# Shaping a nanobody against yeast MTC2

Our target was Maintenance of telomere capping protein 2 (MTC2) from Saccharomyces cerevisiae.

Target sequence: MGDHNLPDFQTCLKFSVTAKKSFLCMYRDSVSKEKLASSMPSTCDIQLKRAINDAYPGGGIKVTVLNSTTASLDSLATTHVKEFEIVIIPDINSLLQPDQAKLVKIMRDCTVAIEKAQSTRIFIGVVHWNNPVQPSGAAKDGDEAGKPAPKTRIFLPTSLRMGAWLKHKFWFACAPPYLDFESSTESSINTRANNSIGMAEEEKQEPESKRSIILNEEANLNDVFVGSTVRRYILDIMVHLRTHRLTYNAKAGGVYTNSLDDVVLLSRLIGLHSGKMFVSPSHVKEASRWYFPMHLELVQRSSMDSSLLYGSDPNLVDEMLEKLAKIKCEEVNEFENPLFLESLVVKNVLSKVVPPV

Starting nanobody, numbered sequentially rather than by an antibody scheme: EVQLVESGGRLVRTGGSLRLSCAASGFTFSNYAMGWFRQAPGKEREVVAAISYSGGSTWHADFVKGRFTISRDNAKNTVYLQMNSLKPEDTAVYYCAAEPYFGRLEDWTYDYWGQGTQVTVSS

Here is the predicted structure of the unmutated complex.
């Protein structure tokens, strides 16, 4: 995968099933339909169900689509299934705060059930996004007798309209599956260009037992070695992310204590997928590119910029934030990645933190 | 210039119905969650209902659940509050407000506010 692209759905699905972790899938909004005007509209749940069934054809994974209503969440909270269940939330970022809080509790309970080997339920949250609105409209500040400008500048739509507690229940975000795009046998456009870890596609294997395949990957995952110097490297990355100029210091930049465990686990998966039984610094870098952009909390307005505590001019900070919003408008479109700016921050930190020898 | 203009508040008898409207202009309405708040004399302002940016999710306070319904029409830049089975306790000034994230319920999270419309429910 390129440094600026979201990871591919197929790899993210396999890693998340193996690790029993929930993830987000980023779908471009109705503006994106202009690019696909000639294709039949497919709902995201249909596309995701097909992609999951293609990856796990033996029926060992139950796929449930959750309507984004309070009644659906209440029903989910009381229902258990024996199979490995994937719950698709087709519009997770339309949930209001009370339903987001309820979902956080449900997902916490599912995590406990996984730890106790009682049931396995993971979530795919679909985030719908569109191009950011231009930050500076035609109307100028003070056009009306010196009235003040809007009090804040917001990086729309990179808030994803999700609370931080809910975002942290998902470990990374991926691109939508290309399966509807690739329904024909001629869908030979180079998938390696879209997959940053450069993984060779797994050889076609008989799906003799996808439950057995899952269990084998989980057992091998526990054997992947992570040295103390590699753990320190991850911690160094986390410290640099927390203290980066563009990250919101009051929220630790979005980098919380559980981030270490998730990055270690993801590094093991990347290592194992590349045929290694140990984690290298390159595996950590790739895991960091997958994990951190979705979790970072960036400064969105001058009142959030810690440099103001050291005498920075608020007007200059607002000007900087306007320029960053323009970068989001241009580069987000090119790379189909609403987390482009967050990915740049991660890339910057990775360039500065010295990996262990 | 941002404006939220409520209308439809009036005097109604107990058990009656009323529909409030809030017309929005000066911002991208479809990017905002919307809420209805109310404030009775001498009381703190409280959230009544909220609706997501797309209209796909709604929330109603327990004291109005089953009686009030929030809705929106993004083509008309308008949010509504249908109020049925009105009680004297519903007497208040009703405000619509816009919130740029995921429909938080605390009044201090709302960027834009209307002037309010008076609803009075008589015995």
């Amino acid at each position: 995968m390129g440094d600026h692209n979201l990871p591919d759905f197929q790899t993210c699905l396999k890693f998340s099933v193996t690790a029993k972790k929930s993830f987000l899938c980023m779908y471009r909004d109705s503006v994106s339909k202009e690019k696909l005007a000639s294709s039949m509209p497919s709902t995201c749940d249909i596309q995701l169900k097909r992609a999951i069934n293609d990856a796990y054809p033996g029926g060992g994974i139950k796929v449930t689509v959750l309507n984004s209503t309070t009644a659906s969440l209440d029903s989910l909270a009381t229902t258990h299934v024996k199979e490995f269940e994937i719950v698709i939330i087709p519009d997770i970022n339309s949930l209001l705060q009370p339903d987001q809080a309820k979902l956080v509790k449900i997902m916490r309970d599912c995590t406990v059930a996984i730890e106790k080997a009682q049931s396995t339920r993971i979530f795919i949250g679909v985030v719908h996004w569109n191009n950011p609105v231009q930050p500076s409209g035609a109307a100028k500040d003070g056009d009306e007798a010196g009235k003040p400008a809007p009090k804040t500048r917001i990086f729309l739509p990179t808030s994803l309209r999700m609370g931080a507690w809910l975002k942290h229940k998902f470990w990374f975000a991926c691109a939508p599956p290309y399966l509807d795009f690739e329904s024909s046998t001629e869908s030979s456009i180079n998938t390696r260009a879209n997959n940053s870890i450069g993984m060779a596609e797994e050889e076609k294997q008989e799906p003799e037992s996808k439950r057995s395949i899952i269990l084998n990957e989980e057992a091998n995952l526990n054997d992947v070695f992570v040295g103390s110097t590699v753990r320190r490297y991850i911690l160094d990355i986390m410290v640099h992310l927390r203290t980066h100029r563009l990250t919101y210091n009051a929220k630790a930049g979005g980098v919380y204590t559980n981030s270490l465990d998730d990055v270690v686990l993801l590094s093991r998966l990347i290592g194992l997928h590349s045929g290694k039984m140990f984690v290298s610094p390159s595996h950590v870098k790739e895991a960091s590119r997958w994990y951190f952009p979705m979790h970072l909390e960036l400064v969105q307005r001058s009142s959030m910029d810690s440099s103001l505590l050291y005498g920075s001019d608020p007007n200059l900070v607002d000007e900087m934030l306007e320029k960053l919003a323009k970068i989001k408008c241009e580069e987000v479109n090119e790379f189909e990645n609403p987390l482009f700016l967050e990915s740049l921050v991660v890339k910057n930190v990775l360039s500065k933190v010295v990996p262990p020898v | 210039e941002v404006q939220l203009v409520e209308s439809g508040g009036r005097l109604v008898r107990t058990g009656g119905s009323l529909r409030l409207s809030c017309a929005a202009s000066g911002f991208t309405f479809s990017n905002y969650a919307m809420g209805w708040f109310r404030q009775a004399p001498g009381k703190e302002r409280e959230v009544v209902a909220a609706i997501s940016y797309s209209g796909g999710s709604t929330w109603h306070a327990d004291f109005v659940k089953g009686r009030f319904t929030i809705s929106r029409d993004n083509a008309k830049n308008t949010v509504y509050l249908q109020m049925n089975s009105l009680k004297p306790e519903d007497t208040a000034v009703y405000y619509c407000a816009a919130e740029p994230y995921f429909g938080r319920l605390e009044d201090w999270t709302y960027d834009y506010w209307g002037q309010g419309t008076q609803v009075t429910v008589s015995s």

Every structure and binding outcome here was estimated by computation, and none has been measured.

## 1. S54→R + R104→T + D111→Q

We began with the starting nanobody as our reference. Its S54, in CDR2, grazed target D91 and S94. In CDR3, R104 brushed target Q97, and D111 had no steady partner.

By the prediction, these substitutions probably made no difference to binding, so the reference stayed. R54 formed salt bridges with target D29 and D91 and lay against H128, while T104 and Q111 added no contact. Arginine suited that acidic patch, but changes elsewhere, including a lost hydrogen bond from binder S57 to target S68, may have offset it.

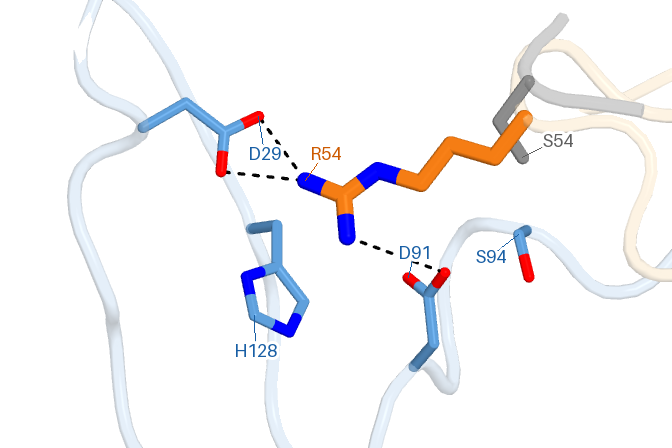
S54→R beside target D29, D91, S94 and H128, with the old side chain gray, the new one orange and target residues blue. Dashes in these pictures mark polar contacts in a single prediction; the text follows the consensus of the predictions, so the two can differ.

## 2. G103→D + R104→T

Next came two CDR3 neighbours. G103 lightly touched target L96 and Q97, and R104 just reached Q97.

The predicted binding outlook was strongly negative, and we kept the reference. No reliable pose emerged. Since T104 had been tolerated in variant 1, suspicion fell on the aspartate, which put bulk and charge where glycine had neither.

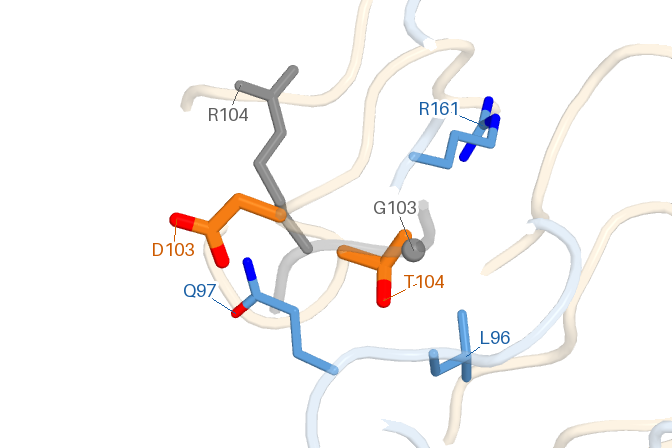
G103→D + R104→T near target L96, Q97 and R161, with the old binder laid onto the new pose.

## 3. S54→G + G55→S + R104→T

Here serine and glycine traded places in CDR2. S54 had grazed target D91 and S94, G55 had no lasting contact, and R104 had brushed target Q97.

Relative to the reference, the variant was predicted to be detrimental to binding, and it was dropped. Its placement was too uncertain to read contacts from, though moving a glycine may have disturbed the loop's turn.

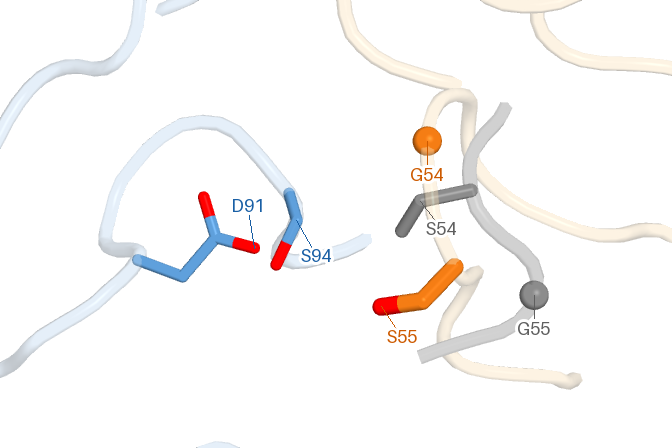
S54→G + G55→S with target D91 and S94.

## 4. R104→Y + W108→S

This pair added a ring at binder position 104, where arginine skimmed target Q97, and removed one at W108, which had no steady partner.

In the model, it probably impaired binding severely, and the reference stood. With no trustworthy pose, contacts offered no explanation, and we could not separate the two substitutions.

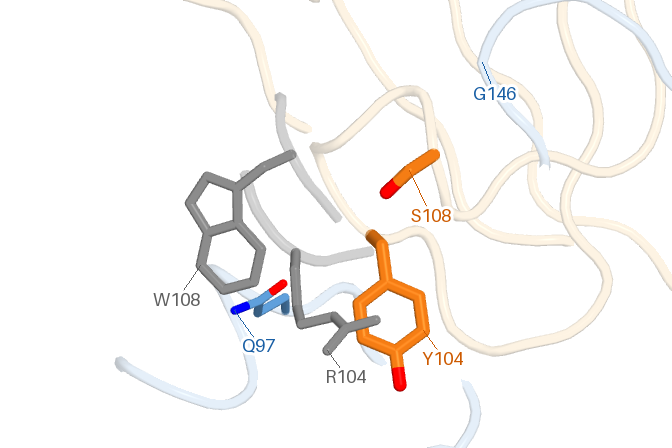
R104→Y + W108→S with target Q97 and G146.

## 5. E99→D + P100→E + R104→T

Earlier in CDR3, E99 made no stable contact and P100 grazed target I154. R104 still sat at the edge of target Q97.

The computed binding outlook was negative, so nothing was kept. The nanobody shifted, E100 only brushed target R161, and binder F102 lost its backbone hydrogen bond with target Q97. Proline's stiffness may have been holding the loop in shape.

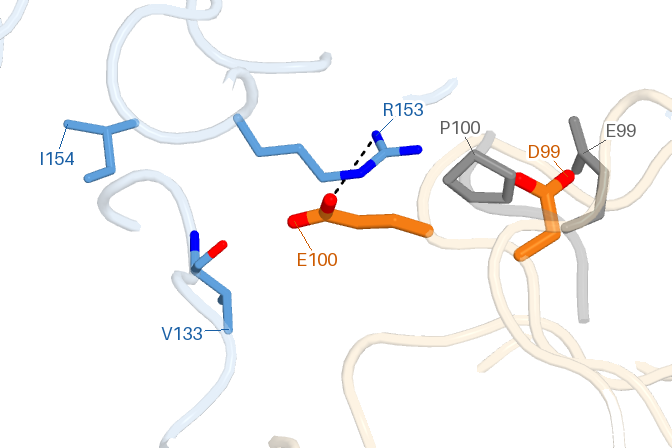
E99→D + P100→E with target V133, R153 and I154.

## 6. A33→H + S54→R + R104→T + D111→Q

Now the first variant's substitutions returned, joined by one in CDR1. Binder A33 and D111 had no steady contacts, while S54 grazed target D91 and S94, and R104 grazed target Q97.

The set was predicted to benefit binding and became the reference. H33 lightly met target L96 and R161, R54 again bridged to target D29 and D91, and T104 settled against target Q97. Binder Y53 gained hydrogen bonds to target N93 and the H128 backbone. Only A33→H distinguished this from variant 1, so it made the difference in this background, perhaps by filling space and steadying the neighbouring loops.

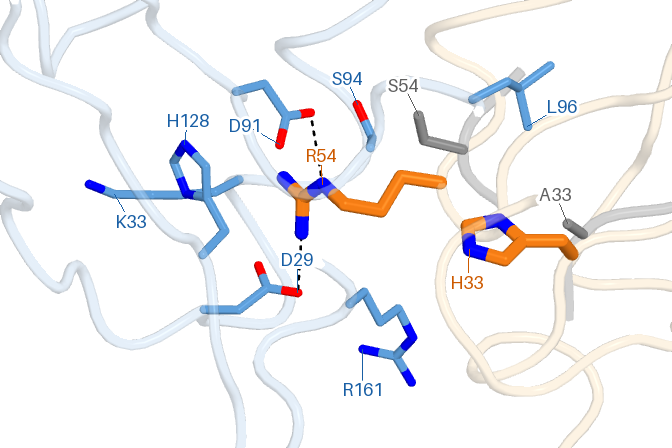
A33→H + S54→R among target D29, D91, L96, H128 and R161.

## 7. H33→A + E106→S + D107→S

Binder H33, in light contact with target L96 and R161, went back to alanine. Two CDR3 acids without target partners became serines.

The calculation said this probably impaired binding, and we held on to variant 6. None of the new residues engaged the target, the pose moved, and binder F102 lost its backbone bond to target Q100. That fitted a need for something larger than alanine at 33, although the serines may have contributed.

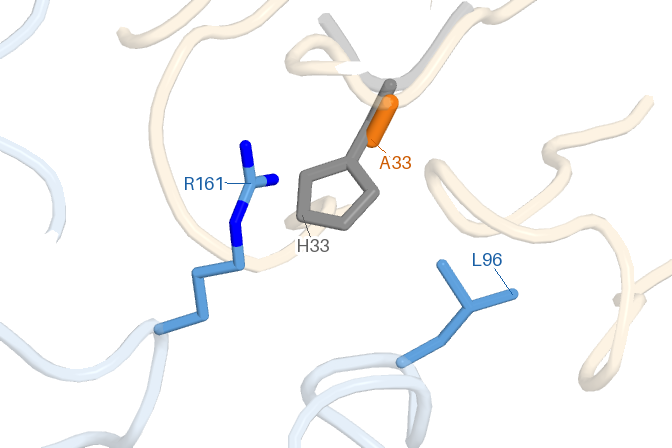
H33→A with target L96 and R161.

## 8. H33→N + F102→M + D107→K

Binder F102 rested on target R161, M162 and G163, with its backbone bonded to Q100. Binder H33 skimmed target L96 and R161, and D107 had no partner.

The predicted binding outlook was positive, giving us a new reference. M102 covered the same patch and paired backbones with target Q97. N33 kept the light contacts, and K107 made none. Binder S52 and S57 gained packing against target L96 and L95, respectively. A flexible methionine may have let the loops seat better, but no substitution could take sole credit.

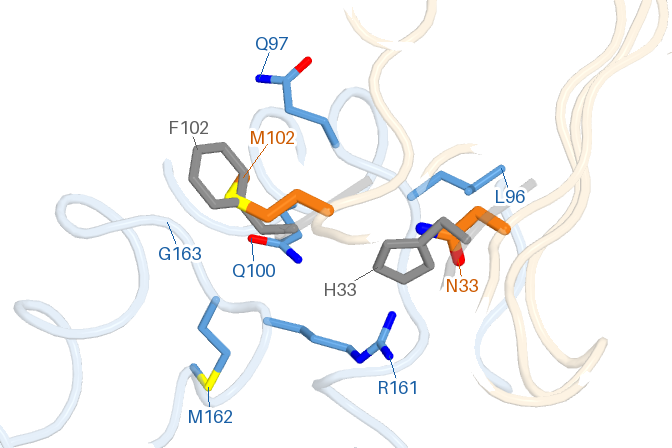
H33→N + F102→M with target L96, Q97, Q100, R161, M162 and G163.

## 9. T58→Y + T104→S

Two binder threonines changed here. T58 in CDR2 only just reached target T70, L96 and D99, whereas T104 lay against target Q97.

Relative to the reference, the pair was expected to be beneficial for binding, and both were carried forward. Y58 pressed against target T70 and hydrogen-bonded to it through its own backbone, while binder N33 closed onto target L96. S104 touched less than threonine had, so the ring's broader surface seemed the likelier cause.

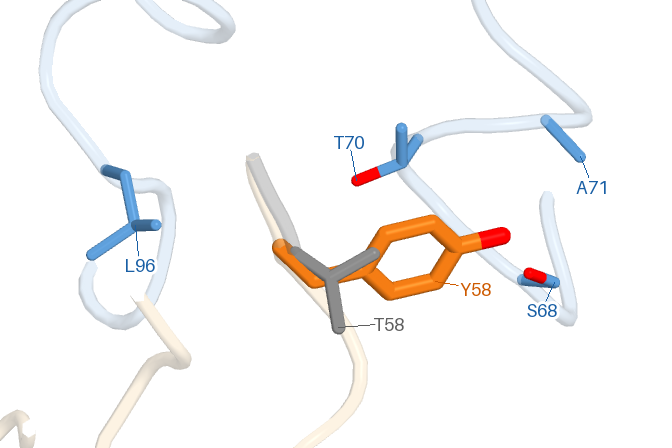
T58→Y near target S68, T70, A71 and L96, with the old binder laid onto the new pose.

## 10. G56→L + S57→Y

What about larger side chains next door? The backbone of binder G56 bonded to target T69 and T70. Binder S57 lay on target L95 and bonded to D99 and the L96 backbone.

As modelled, the pair probably impaired binding slightly, and variant 9 remained the reference. Both new residues packed against target S68 and P90, with Y57 also reaching D91 and L95. But the earlier hydrogen bonds went, and binder N33 and S52 came off target L96. The added surface apparently did not repay those losses.

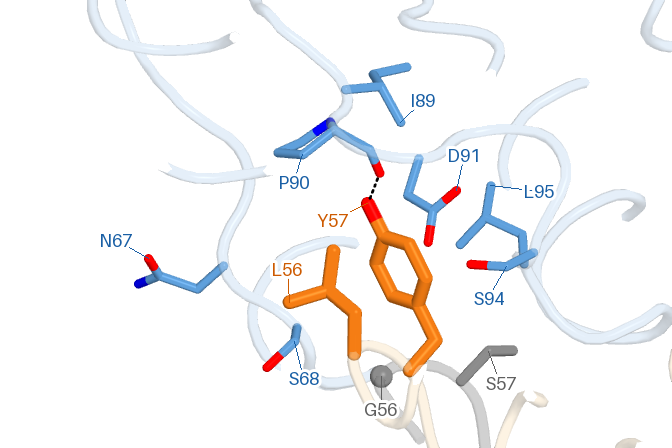
G56→L + S57→Y with target S68, P90, D91 and L95.

## 11. R54→T + M102→L

Binder R54 held salt bridges to target D29 and D91 and leaned on S94 and H128. Binder M102 rested on target R161 and M162.

The computed binding outlook was neutral, so the reference was unchanged. T54 kept only the packing with target S94. L102 covered target R161, M162 and G163, and its backbone bonded to Q100. Either the salt bridges were worth little, as exposed ones often are, or leucine compensated for them.

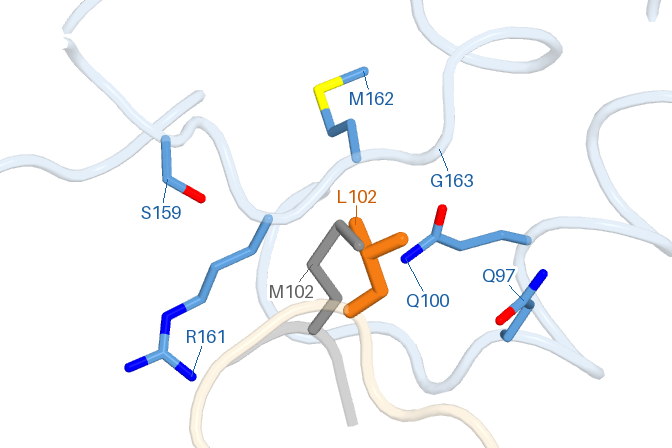
M102→L with target Q97, Q100, R161, M162 and G163.

## 12. Y58→I

This single substitution replaced the binder tyrosine that lay against target T70 and bonded to it through the backbone.

It was predicted to be slightly detrimental to binding, so tyrosine stayed. I58 merely brushed target T70, L96 and D99, and the hydrogen bond disappeared. Like threonine before it, isoleucine branches close to the backbone, and it may have lacked the ring's reach.

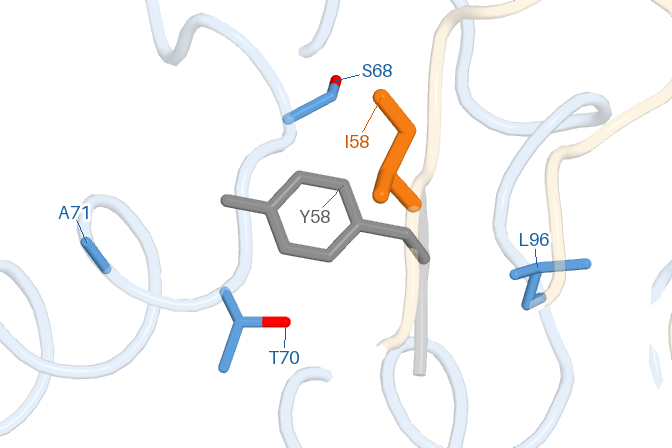
Y58→I with target S68, T70, A71 and L96.

## 13. W108→K

Back in CDR3, W108, which had no steady target contact, gave way to a charged side chain.

By the prediction, this probably made no difference to binding, and it was not kept. K108 found no partner either. Contacts rearranged elsewhere, but the tryptophan itself appeared dispensable.

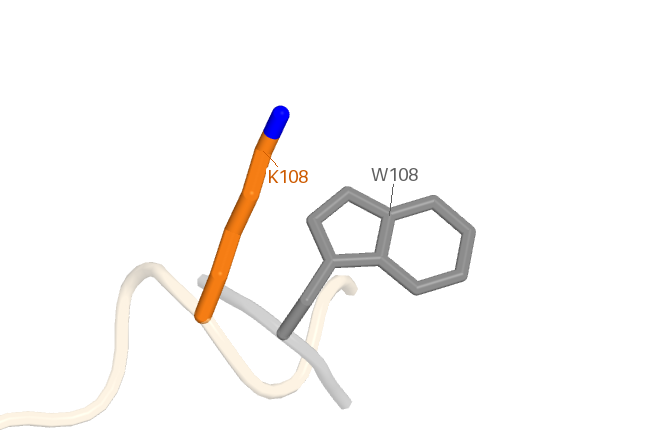
W108→K, with no target residue close enough to be drawn.

## 14. M102→L + K107→D + W108→H

Of these three binder residues, only M102 engaged the target, at R161 and M162.

The predicted binding outlook was slightly positive, and the variant became the reference. In a shifted pose, L102 kept those contacts, added packing with target Q97 and made a backbone bond to Q100. D107 and H108 had no steady partners. Leucine may have fitted the patch more snugly, though the other two could have acted through loop shape.

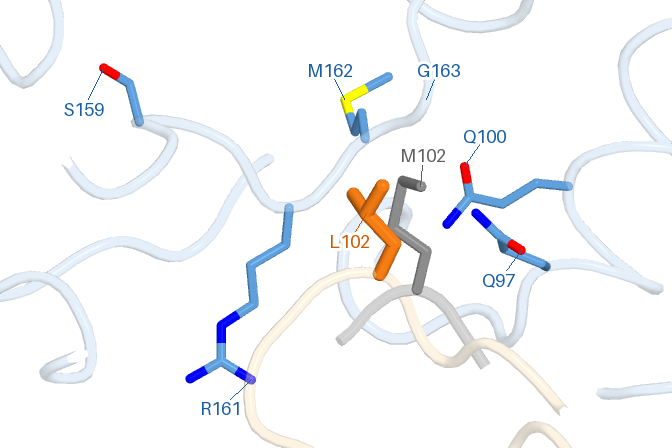
M102→L beside target Q97, Q100, R161, M162 and G163.

## 15. N33→L + A50→S + S52→H

These substitutions surrounded target L96. Binder N33 and S52 packed against it and A50 grazed it, while S52 also bonded to the backbone of target S94.

Relative to the reference, the set was predicted to be highly detrimental to binding, and it was discarded. No dependable pose remained. All three replacements were larger, so crowding was plausible, but we could not blame any one.

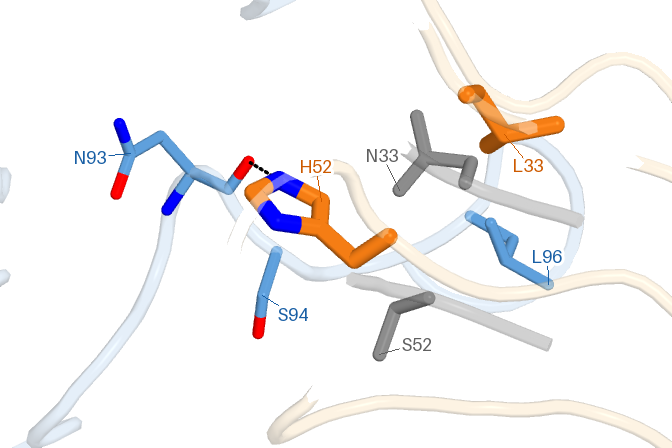
N33→L + S52→H with target N93, S94 and L96.

## 16. G56→N

We returned to binder G56, which now paired its backbone with that of target T70.

In the model, asparagine probably improved binding slightly, and it entered the reference. The pose adjusted, and N56 paired backbones with target T69 and T70. It also bonded to target T69, S94 and the D91 backbone, and rested against S94. A compact amide, able to donate and accept hydrogen bonds, seemed to suit this polar site in a way leucine could not.

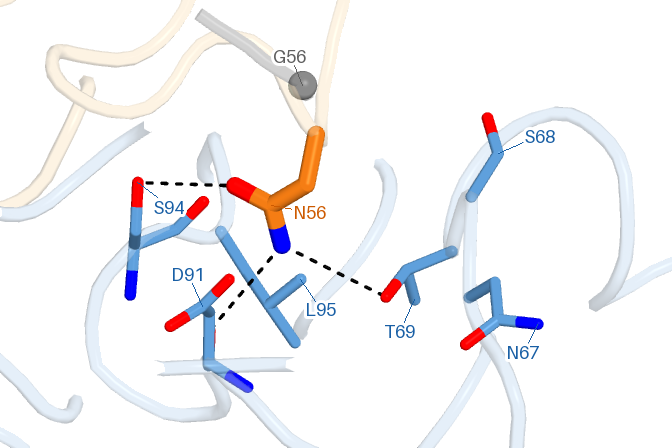
G56→N with target S68, T69, D91 and S94.

## 17. N56→G + Y58→I

Binder N56 linked target T69, T70, D91 and S94, and binder Y58 lay against T70. Both were replaced together.

The computed binding outlook was negative, so variant 16 stayed. The pose moved, leaving G56 and I58 with only glancing contacts and neither holding target T70. Each position had shown a slight preference on its own, and here those losses seemed to add up.

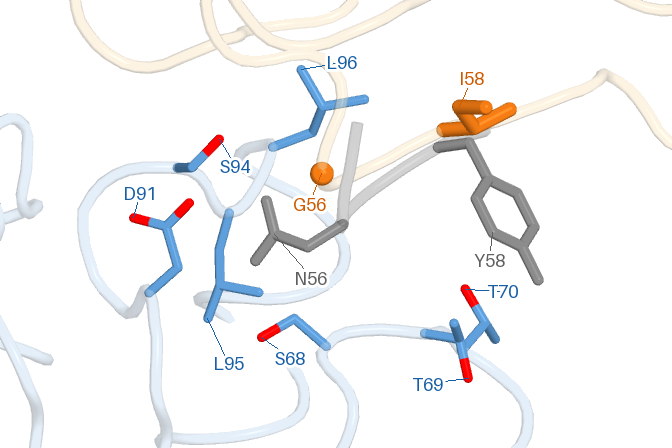
N56→G + Y58→I with target T69, T70, D91, S94 and L96.

## 18. G103→E + Q111→Y

Binder G103 paired backbones with target Q97, while binder Q111 skimmed target S136 and A138.

Relative to the reference, the pair was predicted to be severely detrimental to binding and was rejected. E103 formed a salt bridge with target R301, and Y111 packed against target P150 and I154. However, the nanobody shifted, losing the Q97 pairing and binder Y53's bonds to target N93. As in variant 2, an acid at 103 may have disrupted the fit, though it was never tested alone.

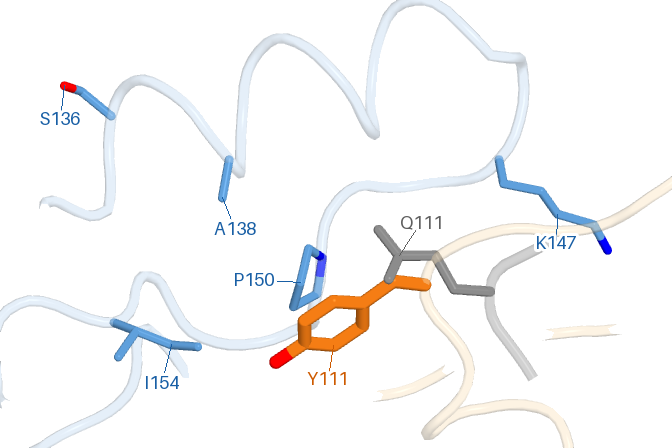
Q111→Y with target S136, A138, K147, P150 and I154.

## What this target wants from a binder

The best design was variant 16, with a confidently modelled interface and far better predicted binding than the start. It carried A33→N + S54→R + G56→N + T58→Y + F102→L + R104→S + W108→H + D111→Q.

Final sequence: EVQLVESGGRLVRTGGSLRLSCAASGFTFSNYNMGWFRQAPGKEREVVAAISYRGNSYWHADFVKGRFTISRDNAKNTVYLQMNSLKPEDTAVYYCAAEPYLGSLEDHTYQYWGQGTQVTVSS

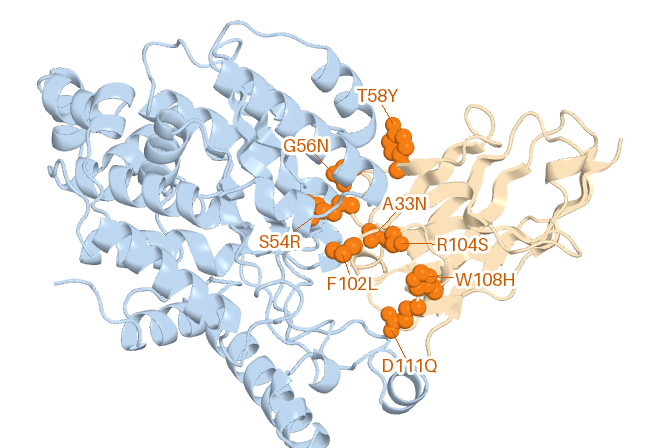
The whole final complex, with the target pale blue, the binder pale orange and side chains that differ from the start as orange spheres.

The predictions favored a close fit along target N93 to Q100. Binder S52, Y53 and S57 supplied hydrogen bonds and packing there, while W59 and L105, never varied, covered target P98. Beside target L96, designs did better with histidine or asparagine at binder position 33 than with alanine.

At target T69 and T70, the clearest preferences, each slight, were for asparagine at binder position 56 and tyrosine at 58. Arginine at 54 complemented target D91 but did not appear essential. In CDR3, the favored designs placed leucine or methionine at 102 against target R161 and M162, and kept glycine at 103 to pair with the backbone of target Q97. Binder positions 107 and 108 looked more permissive.

The predictions argued against acids at binder position 103, extra bulk at 52 or 57, and replacing P100, although all those warnings came from combined substitutions. Above all, they favored keeping the fit around target L96 and Q97, since new salt bridges or packing elsewhere did not make up for disturbing it.